# Nanobody variants against a polymerase beta nucleotidyltransferase domain

Let us begin with a phenylalanine, set on a helix of the target, with a histidine, an aspartate and a tryptophan from the binder gathered around it. The target is a bacterial polymerase beta nucleotidyltransferase domain-containing protein, and the binder is a nanobody of 126 residues. Every structure and every effect on binding here is computed, and none is measured.

Target sequence: METLDLEDRYKEFIINSILKIIPNVEIYVYGSRVKGTAVKYSDVDIALKSGEEIPFDTVLKLKAFFSDSTFPYMVDIIDLNSISENFKNRIQKDLFKIY

Starting binder: QVQLVESGGGLVQAGGSLRLSCAASGLTSSRYDMAWFRRAPGKEREFVAAIIRGLDSTYYADSVKGRFTISRDHAKNTVSLQMNSLRPEDTAVYYCAAGRAVISRHLIEDDWYDYWGQGTRVTVSA

Predicted starting complex, target first:
Amino acid sequence: METLDLEDRYKEFIINSILKIIPNVEIYVYGSRVKGTAVKYSDVDIALKSGEEIPFDTVLKLKAFFSDSTFPYMVDIIDLNSISENFKNRIQKDLFKIY
Amino acid sequence: QVQLVESGGGLVQAGGSLRLSCAASGLTSSRYDMAWFRRAPGKEREFVAAIIRGLDSTYYADSVKGRFTISRDHAKNTVSLQMNSLRPEDTAVYYCAAGRAVISRHLIEDDWYDYWGQGTRVTVSA
Repeated sequence: METLDLEDRYKEFIINSILKIIPNVEIYVYGSRVKGTAVKYSDVDIALKSGEEIPFDTVLKLKAFFSDSTFPYMVDIIDLNSISENFKNRIQKDLFKIY
Repeated sequence: QVQLVESGGGLVQAGGSLRLSCAASGLTSSRYDMAWFRRAPGKEREFVAAIIRGLDSTYYADSVKGRFTISRDHAKNTVSLQMNSLRPEDTAVYYCAAGRAVISRHLIEDDWYDYWGQGTRVTVSA
């Protein structure tokens, strides 16, 4: 069984939406939807990895896009190159690559 | 070298007010999310308030909302926590923290932040 608790249509929407703004990026899900602890309306926790730190304004643009969309879940977006080492270490086992 | 130094702690009677200050050096606070956390005796450190880089949006723990106000002085490179209507349960060591990542719901988690001060003690007597 796959460990990601997220419908394929929503996964594809996330991927396609992010690639329109950041064409060269790895996309991961983490948090409850990977740990098997998600409830019906749990947020989608997204982590991004690029060759370098993603510009602050670019991450804000992504957050605004999802906030303005009809996507049914709240989306949280982090850049793996800009988070604290402690936070990165905490989530590293739970990263599920979707792109 | 980044350094965060808290000040303004002390002893105050319940219902009183206190203003904490966090002086930053080695970073420009406007490029960071700045936060206050607190640790009561025998408890884990918990989120109190944050002020977010950019537009200076503010967030508060439910237990302090309406009583505490976080603010940032860009010219002085300081962050302050005005604490009003203090209660004995507000007794704790208060810590200033700074993080450089873009705003996230994880801003209430202490491992989100890169830099920490030494803390300033606040005691609220009944």

Numbering runs sequentially along each chain and follows no antibody scheme. Our phenylalanine is target F87, with R90 nearby. The site also offers an acidic group, D43, D45 and D76, and a hydrophobic helical face around F56 and L60. The binder meets these mostly with its third complementarity-determining loop, CDR3, and every position we change lies there unless stated otherwise. Each trial mutates the parent, meaning the best design so far, and is compared with it.

Trial 1. We start with A101G/R105K. Binder A101 rests against target I83, while R105 forms salt bridges with target D43 and D45 and a backbone hydrogen bond to D76. For binding to the target, the pair is predicted to be beneficial, and it becomes the parent. K105 keeps the arginine's contacts, and G101 bonds backbone to backbone with target S82. Elsewhere, binder L55 settles against target F56 and L60, while binder R100 leaves target N81 and S82. Glycine may let the loop sit closer, but we cannot divide the credit.

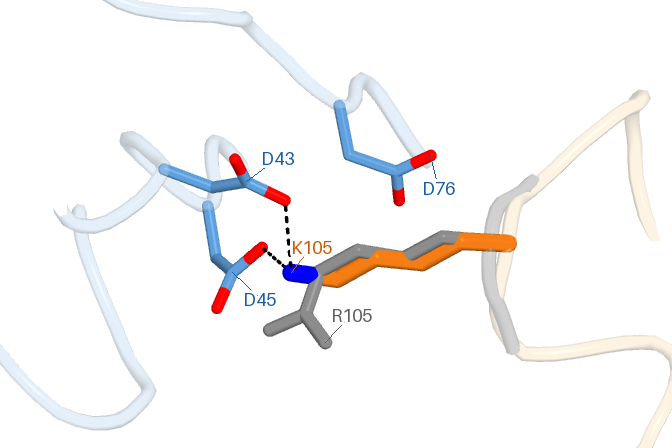
R105K beside target D43, D45 and D76, with the old side chain in gray, the new one in orange and target residues in blue. These views use one predicted model apiece and draw its polar contacts as dashes; the discussion ignores those that don't recur across predictions.

Trial 2. Next is D111L. The binder's aspartate pairs with target R90, lies against N86 and F87, and hydrogen-bonds through its backbone to S84 and F87. The prediction for D111L: a worse binder. Leucine keeps the backbone bonds and still touches R90, but the salt bridge goes, as do the contacts of binder L55. The likely lesson is that touching this arginine does not replace matching its charge.

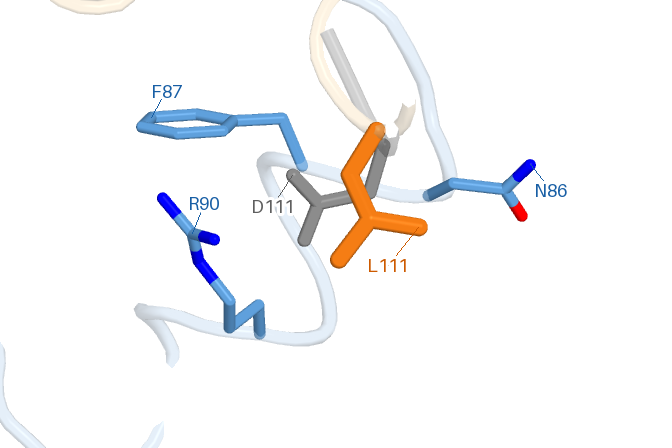
D111L with target N86, F87 and R90.

Trial 3. W112P replaces a binder tryptophan that nestles against target I78, I83 and F87. The W112P form is predicted to grip the target far less tightly. No reliable bound structure emerges, so we have no new contacts to inspect. Presumably proline is too small to cover this hydrophobic patch, and its ring may also distort the loop.

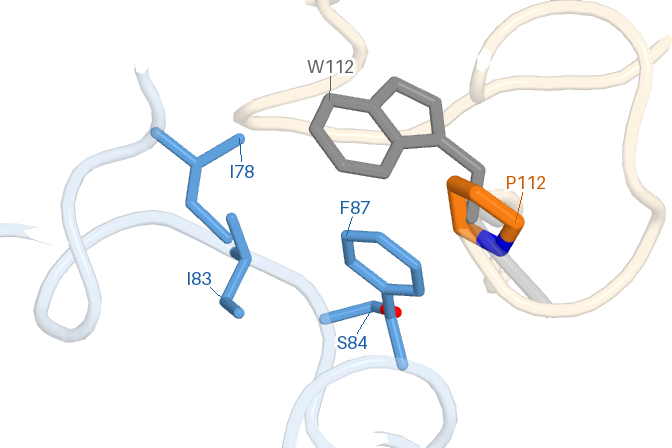
W112P with target I78, I83, S84 and F87.

Trial 4. Now take H106W/D111Q. Binder H106 hydrogen-bonds to target Y30 and leans on both Y30 and F87, and D111 supplies the salt bridge to target R90. This variant's predicted affinity sinks far below the parent's. Its placement is uncertain. Tryptophan may crowd the histidine's space, and glutamine lacks the aspartate's charge, so either or both could be responsible.

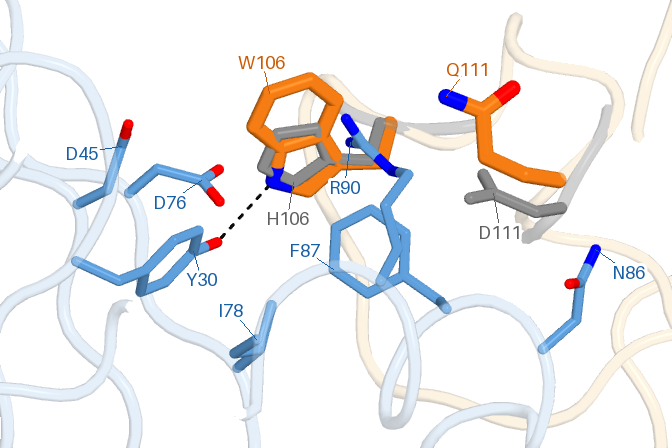
H106W/D111Q among target residues including Y30, D76, F87 and R90.

Trial 5. S104H changes a binder serine that hydrogen-bonds to target D76. With this mutation, the binder is expected to underperform the parent by a wide margin. The complex cannot be modelled with confidence. Histidine can make hydrogen bonds too, so the trouble is plausibly its size and geometry: a ring may not fit where a short hydroxyl reaches the carboxylate.

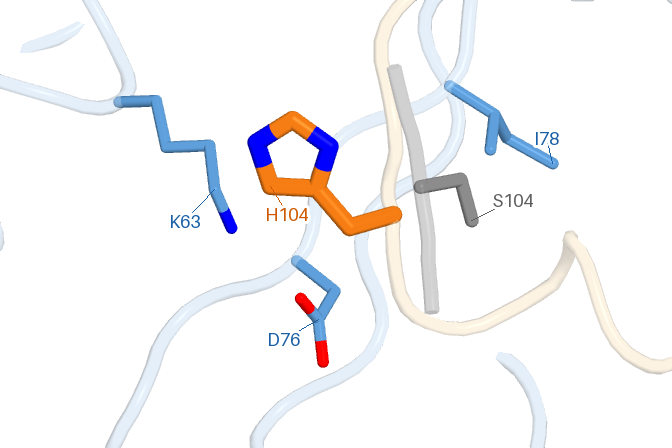
S104H with target K63, D76 and I78.

Trial 6. H106F exchanges one ring for another where the binder touches target Y30 and F87. Swapped into the parent, the change severely impairs predicted binding. We get no dependable picture of the contacts. Phenylalanine is aromatic but has no ring nitrogen to bond with the hydroxyl of Y30, which suggests that this position needs polarity as well as a flat surface.

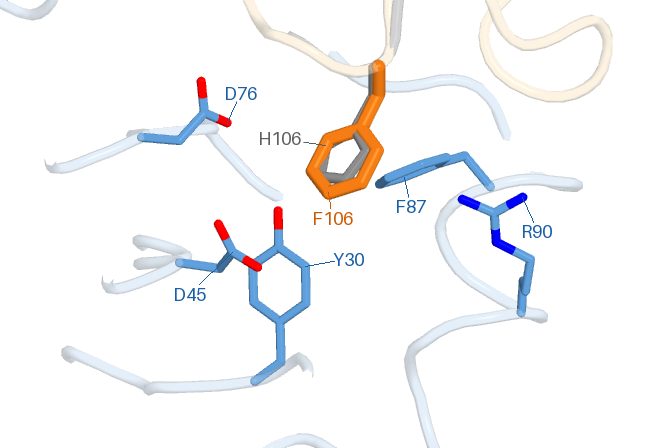
H106F with target Y30, D45, D76, F87 and R90.

Trial 7. Consider I103V/W112Y. Binder I103 touches target L60 and K63, with a backbone hydrogen bond to the latter, and W112 covers target I78, I83 and F87. For binding to the target, the pair is computed to be strongly detrimental. No clear binding mode remains. Both mutations keep the general character of the side chain while shrinking it, so lost packing is a reasonable guess, though neither is tested alone.

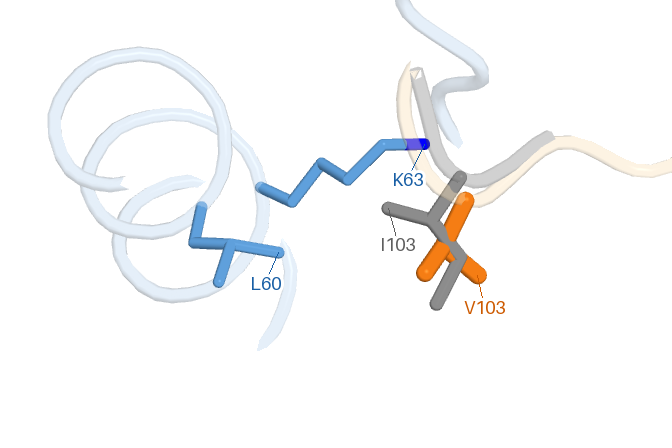
I103V with target L60 and K63.

Trial 8. G101F/H106V alters the binder glycine that bonds to the backbone of target S82, together with the histidine beside target Y30 and F87. The variant's modelled affinity falls well below the parent's. Its position on the target is unresolved. Valine cannot supply the histidine's hydrogen bond, and phenylalanine may obstruct a close backbone approach, but the two effects cannot be separated here.

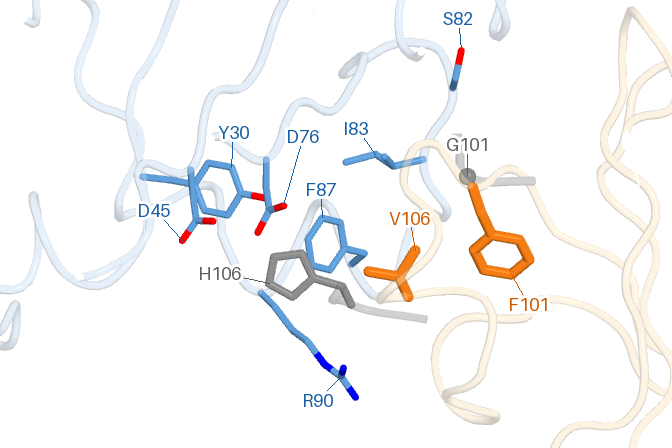
G101F/H106V among target residues including Y30, S82, I83 and F87.

Trial 9. We turn to V102T/D114S. Binder V102 lies against target F56 and V59, while D114 touches target S84 and hydrogen-bonds to the backbone of E85. This binder is predicted to outperform the parent, and both mutations are carried forward. T102 keeps V59 and adds a hydrogen bond to the backbone of target I77. S114 only grazes S84, and binder R100 gains a backbone hydrogen bond to target S82. A small resettling of the loop may explain the gain, with either mutation contributing.

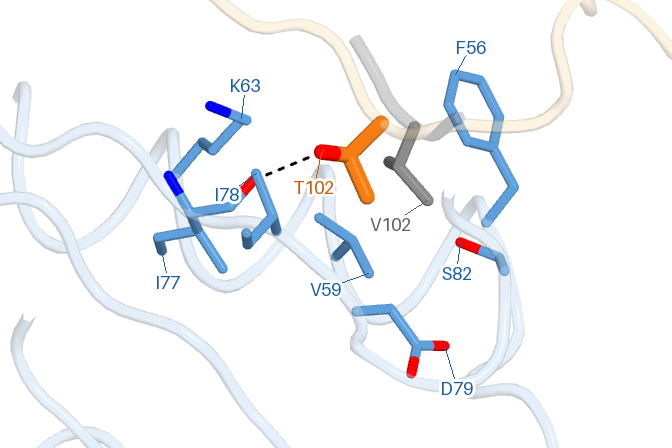
V102T among target residues including F56, V59 and I77.

Trial 10. K105P replaces the binder lysine that pairs with target D43 and D45 and bonds through its backbone to D76. Introduced into the parent, it is expected to weaken binding greatly. There is no trustworthy complex to examine. Proline has neither a positive charge nor a backbone NH, so it probably gives up both ways of engaging the acidic patch.

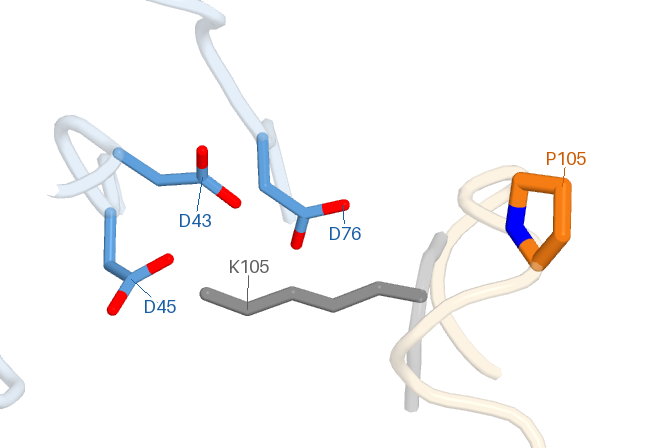
K105P, laid onto the parent's pose, with target D43, D45 and D76.

Trial 11. Here is T102I/S104L. Binder T102 contacts target V59 and the backbone of I77, and S104 bonds to target D76. For predicted binding, the pair is highly detrimental. The bound arrangement is left in doubt. Two hydroxyls give way to larger hydrocarbon groups, and trial 5 makes position 104 a likely suspect, without clearing the isoleucine.

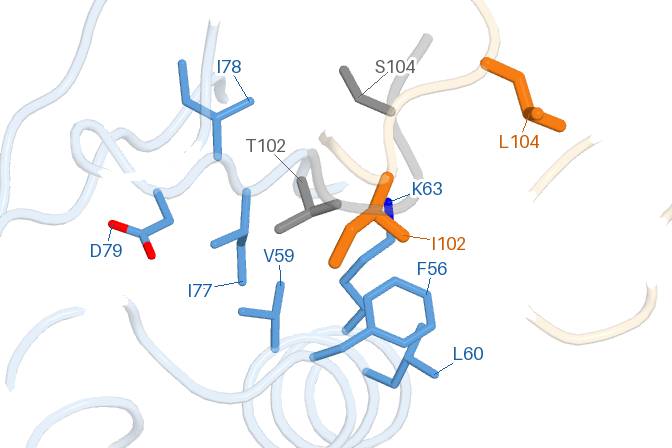
T102I/S104L among target residues including F56, V59, K63 and I77.

Trial 12. L55Y takes us to CDR2, where the binder's leucine rests on target F56 and L60. The computed verdict on L55Y: a better binder, and our new parent. Tyrosine keeps L60 and hydrogen-bonds to target D57, while binder I52 now meets target F56. This helix presents an acid beside hydrophobic residues, and a ring tipped with a hydroxyl seems suited to both.

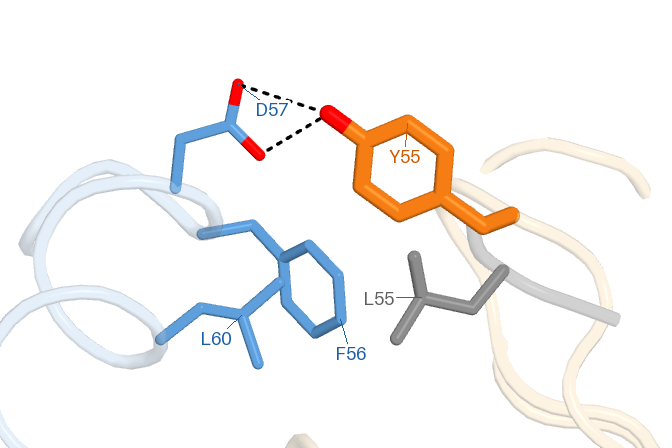
L55Y with target F56, D57 and L60.

Trial 13. S104H/H106A changes the binder serine bonded to target D76 and the histidine that bonds to target Y30 and touches F87. This form is modelled as holding the target much less tightly. It has no well-defined position on the site. S104H already carries a large penalty alone in an earlier parent, so we learn little about the alanine itself.

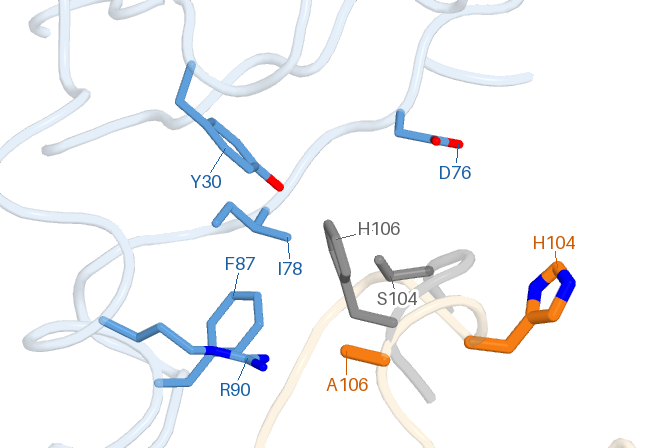
S104H/H106A with target Y30, D76, I78, F87 and R90.

Trial 14. Y55L/S104Y returns the CDR2 tyrosine, which contacts target D57 and L60, to leucine, and puts a tyrosine in place of the serine facing target D76. The variant's expected affinity drops far below the parent's. Its contacts cannot be assigned reliably. Leucine at 55 is compatible with a bound complex in earlier parents, so bulk at 104 is probably the larger problem.

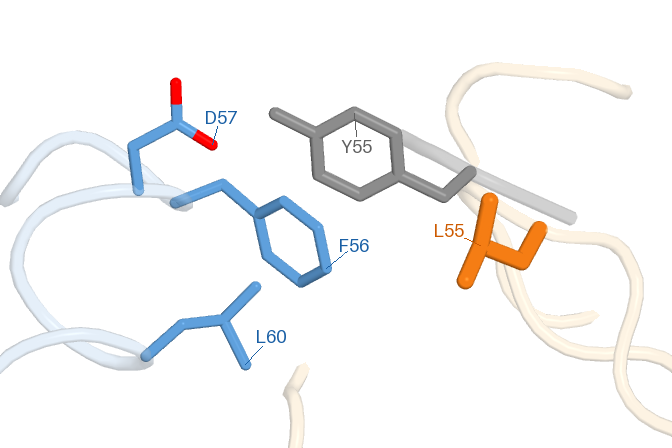
Y55L with target F56, D57 and L60.

Trial 15. G101N adds a side chain to a binder glycine that, in this parent, only brushes target S82. The binder is predicted to underperform the parent substantially. Asparagine makes glancing contact with target F56, S82, I83 and S84, and binder R100 loses its backbone hydrogen bond to S82. The added atoms may displace the loop without making a firm interaction of their own.

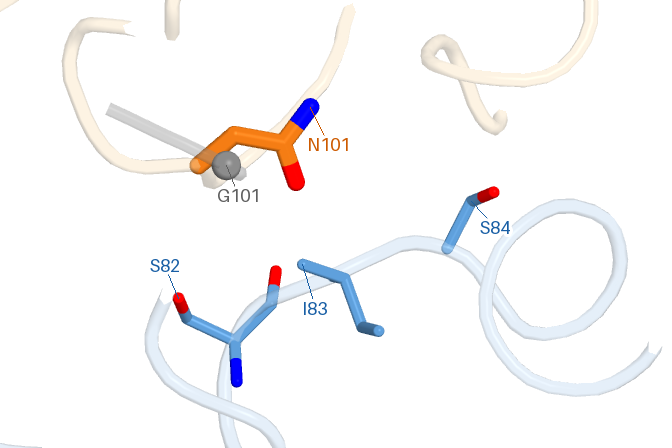
G101N with target S82, I83 and S84.

Trial 16. H106G/S114D removes the binder ring beside target Y30 and F87, and restores aspartate where serine lightly touches target S84. Swapped into the parent, these changes sharply impair computed binding. No convincing complex results. Earlier parents accommodate D114, so the missing histidine, perhaps with added loop flexibility, is the likelier cause.

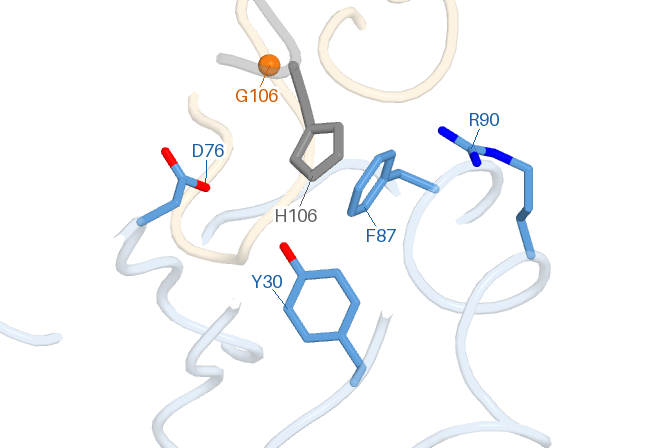
H106G, laid onto the parent's pose, with target Y30, D76, F87 and R90.

Trial 17. D111Y replaces the binder aspartate that pairs with target R90 and sits against N86 and F87. For binding to the target, the mutation is predicted to be very detrimental. Tyrosine keeps the packing and backbone bonds, but R90 loses its salt bridges to both this position and binder E109. In CDR2, I52 leaves target F56 and Y55 loses its bond to target D57. As with leucine the charge is gone, and the larger ring may additionally shift the whole binder.

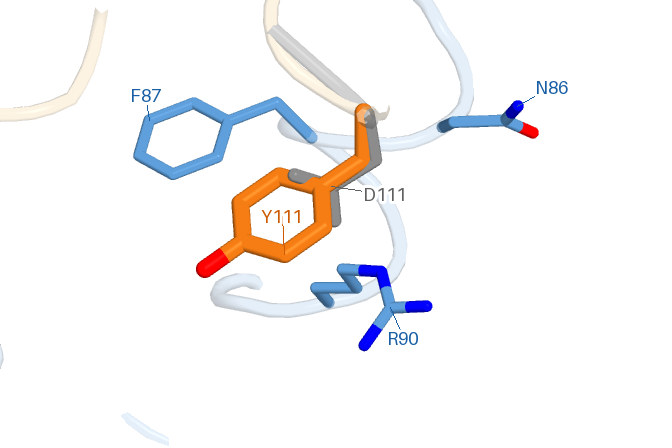
D111Y with target N86, F87 and R90.

Trial 18. S104W/D111R changes the binder's partners for target D76 and R90 together. The prediction for this pair: a much worse binder. Its geometry is too uncertain to read. Tryptophan probably overfills the serine's space, and arginine would put a positive charge next to R90, so there are two plausible causes.

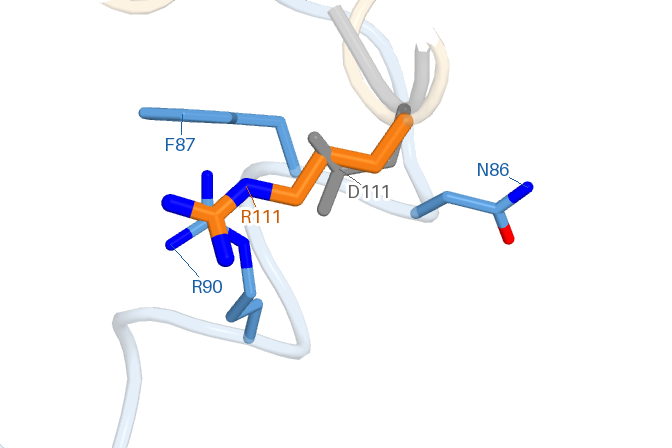
D111R, laid onto the parent's pose, with target N86, F87 and R90.

Trial 19. T102G removes a binder side chain that, in this parent, lies against target F56 and V59. The T102G form is predicted to grip the target more tightly, and we keep it. Glycine scarcely reaches F56, and binder R53 loses a salt bridge to target E53, so the contacts do not explain the gain. Greater backbone freedom might help the loop settle. The result does suggest that threonine's hydroxyl is dispensable.

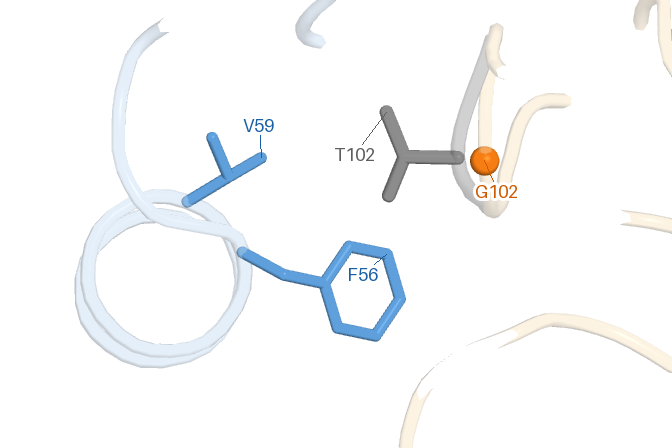
T102G with target F56 and V59.

The best design of the series is the one from trial 19, which differs from the start by L55Y/A101G/V102G/R105K/D114S. Its predicted binding is far better than the starting binder's, and its interface is modelled with confidence.

Final binder: QVQLVESGGGLVQAGGSLRLSCAASGLTSSRYDMAWFRRAPGKEREFVAAIIRGYDSTYYADSVKGRFTISRDHAKNTVSLQMNSLRPEDTAVYYCAAGRGGISKHLIEDDWYSYWGQGTRVTVSA

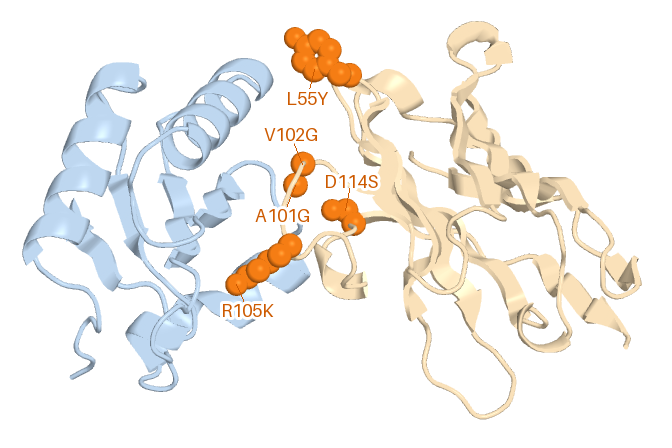
The whole final complex, with the target in pale blue, the binder in pale orange and the side chains that differ from the start as orange spheres.

So what does this target want from a binder? The predictions favor a CDR3 with closely matched chemistry. That means a small hydroxyl at binder 104 for target D76, a positive charge at 105 for target D43 and D45, and histidine at 106 for target Y30 and F87. It also means aspartate at 111, which joins binder E109 in pairing with target R90, and tryptophan at 112 over target I78, I83 and F87.

Around that core, the predictions favor glycine at binder 101 and 102, and tyrosine at 55 to reach target D57 and L60. Lysine at 105 and serine at 114 belong to the best design, although each arrives with another mutation and has no separate claim to a gain. The predictions argue against bulk at binder 101 or 104, proline at 105 or 112, a nonpolar ring at 106, and giving up the negative charge at 111.